# Designing a minibinder for a lipoyl-binding domain

The target is a lipoyl-binding domain-containing protein from *Formimonas warabiya*.

Target sequence: MKKYQVVVNGETFEVEIEEVAGAPAVKAVSDEPKADPPQPKAPKPAARKPVLTGAAHEVTSPLPGVILNILAQEGQPVHSGDVVLVIEAMKMENEIVAPGNGTIQSLVAKKGDSIQAGDLLFVWG

Starting binder sequence: SNLKYWKDVMLRNFKKQAKADNPEDAKEGLVAFGKEFAKQRGKEKEAKKLLKKLKKVKSDDVEEITKVFSEIIEVLN

Every structure and effect described here is a computed prediction, not a measurement.

## Gln17His

Which direction does predicted binding move with Gln17His? Upward. On the binder's first helix, glutamine rests against target Met92 and hydrogen-bonds to the backbone of target Glu93. Histidine keeps both contacts and also packs against Glu93, so its flat ring may fit this strand better. The mutant becomes the parent sequence, the best design so far and the basis for further substitutions.

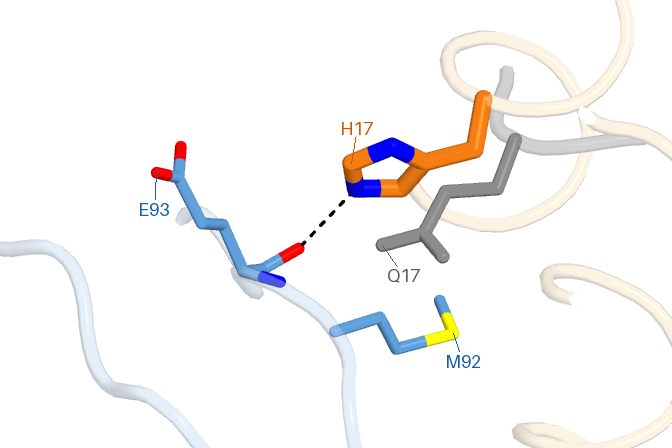
Gln17His beside target Met92 and Glu93, with the old side chain gray, the new one orange and target residues blue. Dashes in these pictures mark polar contacts in a single prediction; some don't hold up in repeat predictions, and the text doesn't count them.

## Val9Lys

How does Val9Lys fare against the parent sequence? Far worse, by prediction. Valine, in the first helix, only grazes target Glu95, Ile96 and Val97, yet with lysine no reliable binding arrangement emerges. A long, charged side chain probably cannot settle so close to the strand. Valine stays.

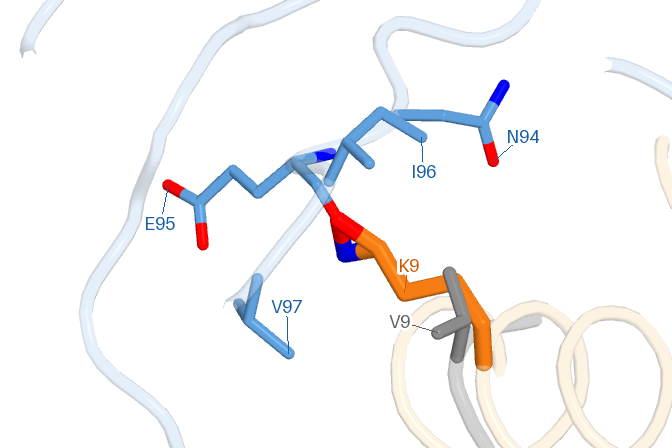
Val9Lys with target Asn94, Glu95, Ile96 and Val97.

## Asn2Pro + Gln40Tyr

Does Asn2Pro + Gln40Tyr compromise predicted binding? No, it improves it, and both substitutions carry forward. Binder position 2 makes no lasting target contact either way. In the second helix, Gln40 only brushes target Pro62 and Ala117, whereas tyrosine packs against both and Gly118. Binder Trp6 loses target Val59. The added packing may help, but neither substitution is tested alone.

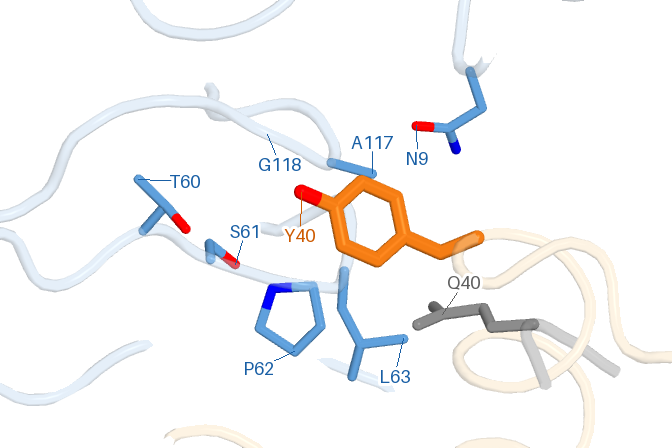
Gln40Tyr with nearby target residues, including Pro62, Ala117 and Gly118.

## Phe14Tyr + Gly29Met + Phe37Met

Which way does modelled binding go with Phe14Tyr + Gly29Met + Phe37Met? Up, and all three join the parent sequence. Binder Gly29 hardly reaches target Met90 and Met92, while methionine packs on both, plausibly covering a hydrophobic patch. Binder Asp25 also gains contact with Met92.

Binder position 14 stays off the target, Met37 touches target Pro62 more lightly than phenylalanine does, and binder Tyr40 loses target Pro62 and Gly118. The credit belongs to the set as a whole.

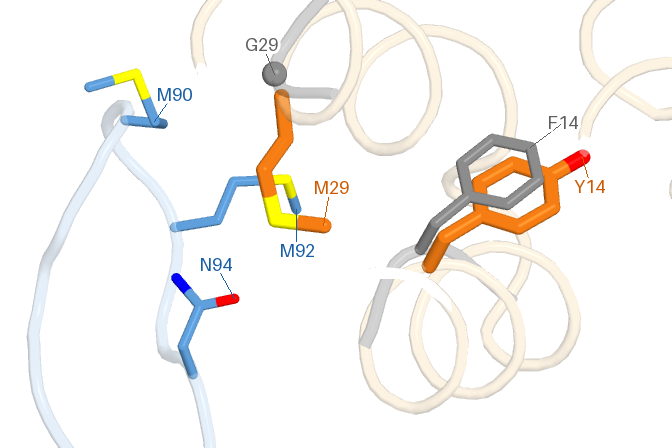
Gly29Met and Phe14Tyr with target Met90, Met92 and Asn94.

## Lys16Arg

How does Lys16Arg compare with the parent sequence? It is predicted to bind better, and is kept. Lysine, in the first helix, packs against target Glu95 and forms a salt bridge with it. Arginine does the same and adds a hydrogen bond to the backbone of target Glu93. Its branched, charged tip can serve several partners, which likely explains the gain.

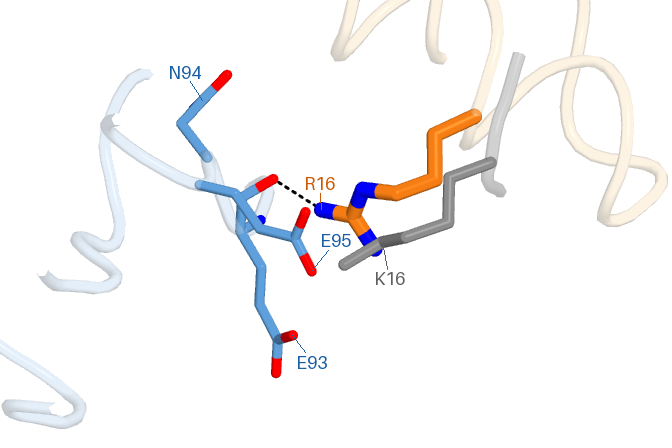
Lys16Arg with target Glu93, Asn94 and Glu95.

## Asp25Ile

Does Asp25Ile weaken predicted binding? Yes, so it is dropped. Both side chains pack against target Met92 from the second helix, so the contacts do not explain the decline. Isoleucine's branched bulk may be awkward here despite the hydrophobic neighbor.

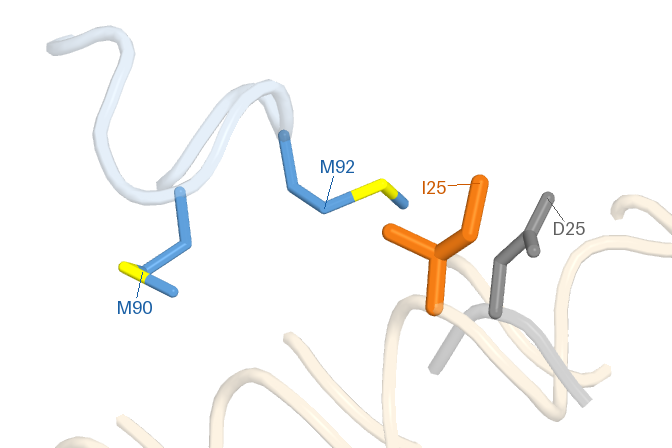
Asp25Ile with target Met90 and Met92.

## Pro23Ala

Where does Pro23Ala take computed binding? Nowhere; it stays about flat. Neither residue at this second-helix position holds a target contact, and binder Tyr40 loses target Ala117 at no evident cost. The parent sequence keeps proline.

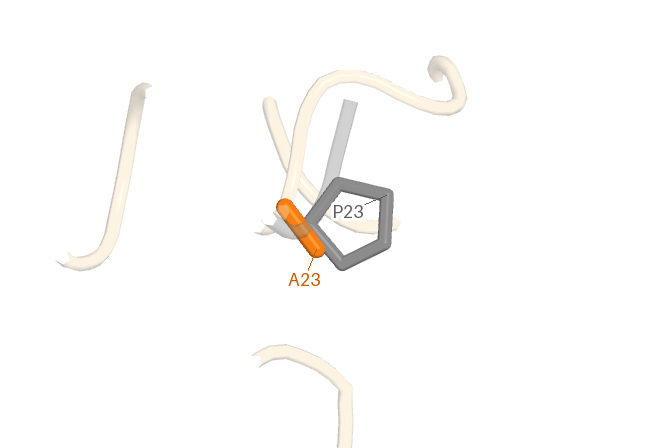
Pro23Ala, with no target residue close enough to draw.

## Asp25Ala + Tyr40Gln

How does Asp25Ala + Tyr40Gln fare? Better, in the prediction, and it becomes the parent sequence. Binder Ala25 keeps the contact with target Met92 while removing a charge beside that nonpolar side chain. Binder Tyr40, by now resting on target Pro50 and Ala117, reverts to glutamine, which hydrogen-bonds to the backbone of target Pro62. Either change could account for the gain.

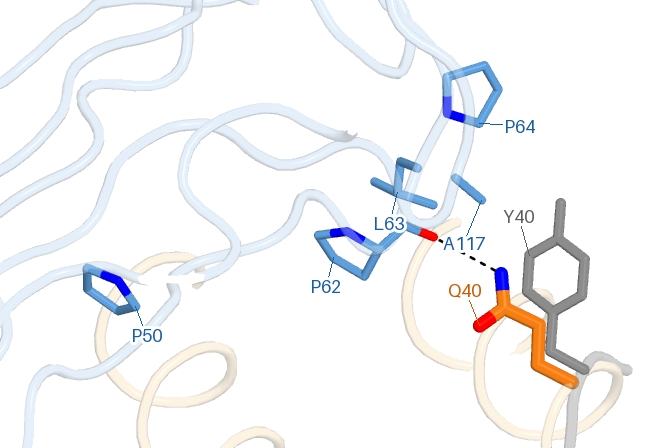
Tyr40Gln with target Pro50, Pro62, Leu63, Pro64 and Ala117.

## Arg12Gln + Asn13Leu + Gln40Met

Does Arg12Gln + Asn13Leu + Gln40Met compromise modelled binding? Yes, severely, and it is discarded. Binder position 12 loses its salt bridge to target Glu95 and its packing on Val97. Binder Leu13 still touches target Asn94 but cannot make asparagine's hydrogen bond to the Glu95 backbone. Binder Met40 trades the bond to target Pro62 for packing on Ala117.

The binder shifts: its His17 gains a hydrogen bond to target Asn94, but its Arg16 loses the one to Glu93, and its Trp6 and Met10 lose some packing. Removing several polar anchors together is the likely cause.

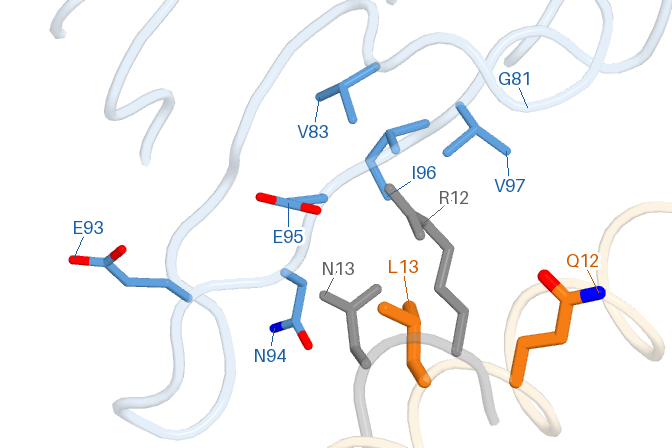
Asn13Leu and Arg12Gln with target residues including Asn94, Glu95 and Val97.

## His17Arg

Which direction does predicted binding move with His17Arg? Downward, so histidine stays. Binder Arg17 still meets target Met92 but loses both the packing and the backbone hydrogen bond at Glu93. Glutamine and histidine both make that bond, suggesting that its geometry matters more here than positive charge.

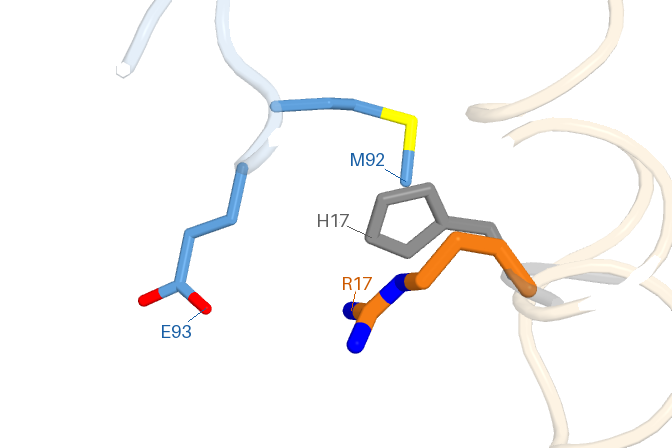
His17Arg with target Met92 and Glu93.

## Phe33Ile

How does Phe33Ile measure up to the parent sequence? It is predicted to bind far worse, and is rejected. Both residues pack on target Leu63 and Met90 from the second helix. However, binder Met10 and Met29 lose Met90 and binder His17 loses its packing on target Glu93, while binder Glu36 and Gln40 pick up target Pro64 and Ala117, respectively. The aromatic ring may hold its neighbors in place in a way isoleucine cannot.

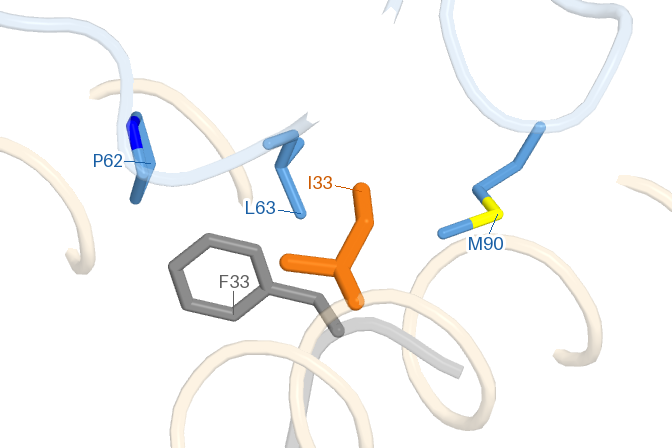
Phe33Ile with target Pro62, Leu63 and Met90.

## Arg16Tyr + Ala32Leu

Is computed binding weakened by Arg16Tyr + Ala32Leu? Yes, and neither is kept. Binder Tyr16 has no stable target contact, giving up arginine's hold on target Glu93 and Glu95. Binder Leu32 packs on target Met90 as alanine does, but binder Met10 loses that contact. The missing polar bonds are a plausible cause, though leucine may contribute.

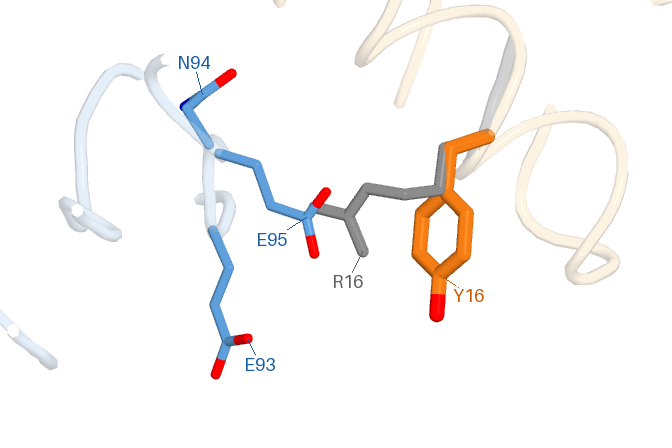
Arg16Tyr with target Glu93, Asn94 and Glu95.

## Trp6Ile + Arg16His + His17Tyr

Which way does Trp6Ile + Arg16His + His17Tyr push predicted binding? Sharply down, leaving the parent sequence unchanged. Binder Trp6 hydrogen-bonds to the backbone of target Thr60 and packs on Ser61, Pro62, Ile96 and Leu121; isoleucine lacks both its broad ring and its hydrogen-bond donor. The binder residues bonding to target Glu93 and Glu95 from positions 16 and 17 are replaced too. The mutant has no dependable placement, and the blame cannot be divided.

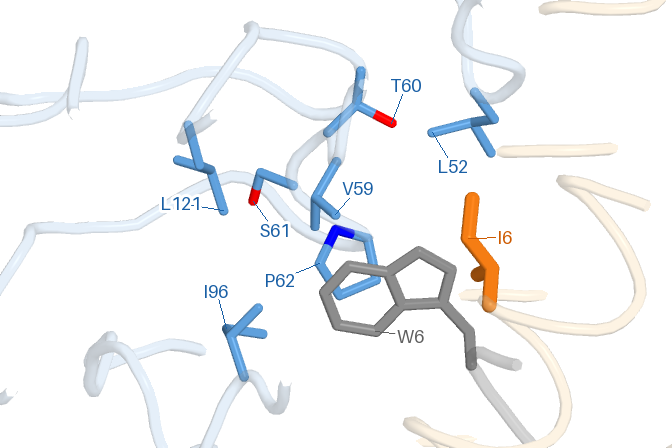
Trp6Ile with target residues including Thr60, Pro62, Ile96 and Leu121.

## Tyr5Ser + Asn13His

How does Tyr5Ser + Asn13His fare? Far worse, by prediction, and it is set aside. In the parent sequence, Tyr5 packs on target Val59 and Pro99 and bonds to the Val97 backbone, while Asn13 bonds to the target's Glu95 backbone. Serine is probably too short for the first job, and histidine may be misshapen for the second. With no trustworthy model of the complex, both explanations remain tentative.

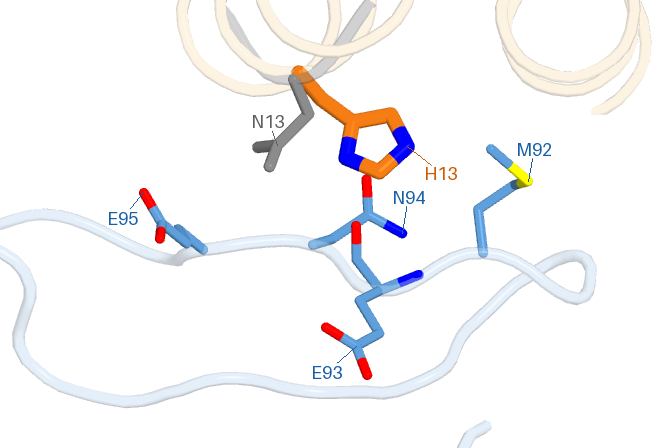
Asn13His, with the mutant laid onto the earlier design's pose, beside target Met92, Glu93, Asn94 and Glu95.

## Val9Phe

Does Val9Phe compromise predicted binding? Yes, greatly, so valine remains. Where binder Val9 merely skims the strand, phenylalanine packs on target Pro62, Asn94, Glu95 and Ile96. But binder Trp6 loses target Ile96 and Leu121 while gaining packing on Thr60, and binder Met10 moves from target Met90 to Leu63. Together with Val9Lys, this suggests a space too tight for a large side chain.

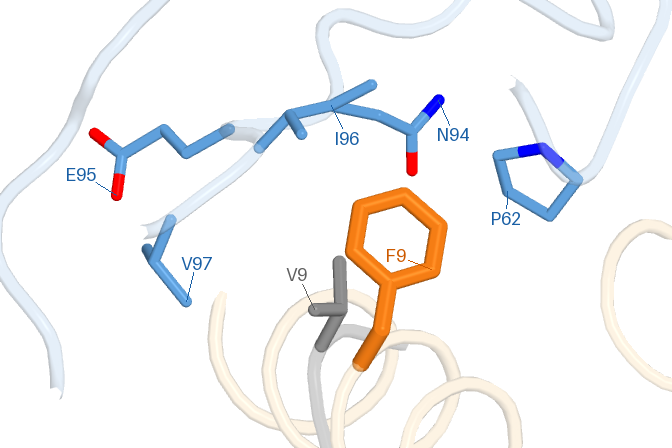
Val9Phe with target Pro62, Asn94, Glu95, Ile96 and Val97.

## Asn13Tyr + Glu36Gln + Gln40Leu

Where does modelled binding go with Asn13Tyr + Glu36Gln + Gln40Leu? Steeply down, and the mutant is dropped. The replaced binder residues supply hydrogen bonds to the backbone of target Glu95 (Asn13) and Pro62 (Gln40), plus packing on Leu63 (Glu36). Tyrosine may crowd the strand, and leucine's side chain cannot hydrogen-bond, but no convincing bound arrangement emerges to check either idea.

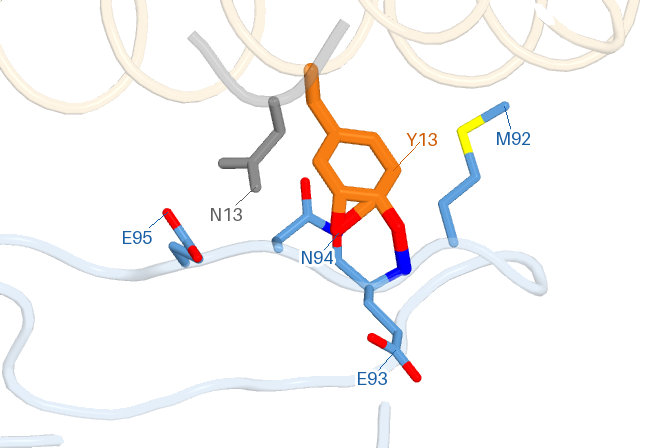
Asn13Tyr with target Met92, Glu93, Asn94 and Glu95.

## Ala25Gly

How does Ala25Gly compare with the parent sequence? About equally, as computed, so alanine stays. Binder Gly25 nearly loses touch with target Met92, suggesting that this contact contributes little. Given the result with isoleucine, avoiding bulk may matter more here than adding packing.

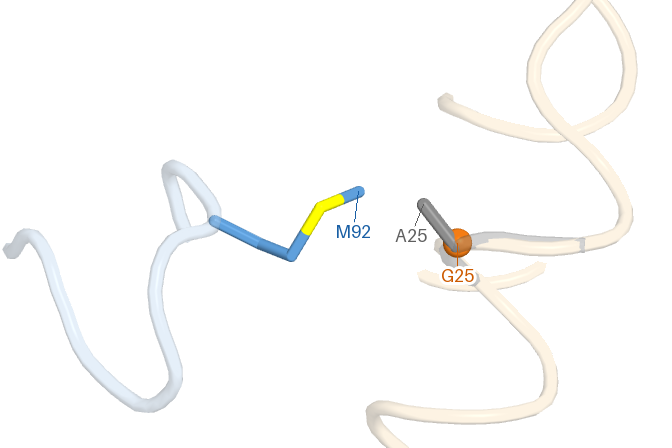
Ala25Gly with target Met92.

## The resulting design

The best design overall is the Asp25Ala + Tyr40Gln mutant. It has a confidently modelled interface and is predicted to bind far better than the start, from which it differs by Asn2Pro + Phe14Tyr + Lys16Arg + Gln17His + Asp25Ala + Gly29Met + Phe37Met.

Final binder sequence: SPLKYWKDVMLRNYKRHAKADNPEAAKEMLVAFGKEMAKQRGKEKEAKKLLKKLKKVKSDDVEEITKVFSEIIEVLN

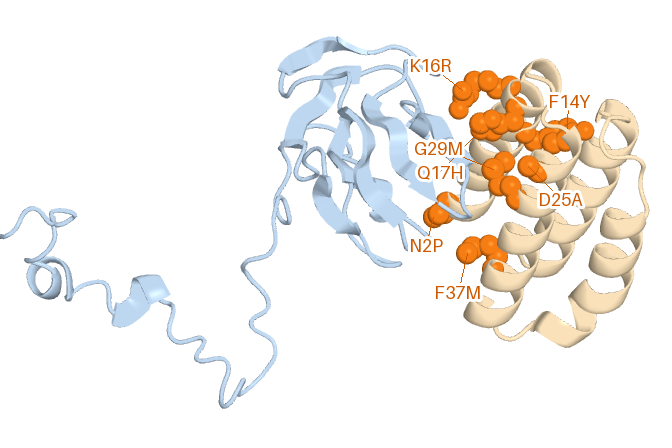
The final complex, with the target pale blue, the binder pale orange and side chains that differ from the start as orange spheres.

## What this target wants

Along the target strand from Met92 to Val97, the predictions favor polar side chains on the binder's first helix: Arg12 and Arg16 for salt bridges to Glu95, and Asn13 and His17 for hydrogen bonds to the backbone. Binder Tyr5 and Trp6 combine aromatic packing with further backbone bonds. The evidence for positions 5, 6, 12 and 13 comes only from combined substitutions.

On the second helix, the predictions favor aromatic Phe33 against target Leu63 and Met90. The best design also places Met29 over the target's two methionines at 90 and 92, and bonds Gln40 to the target's Pro62 backbone, though neither choice is tested alone.

They favor keeping binder positions 9 and 25 small, and disfavor arginine at 17, isoleucine at 33 and removing several polar anchors at once. A larger side chain that gains contacts can still lower predicted binding when its neighbors lose theirs.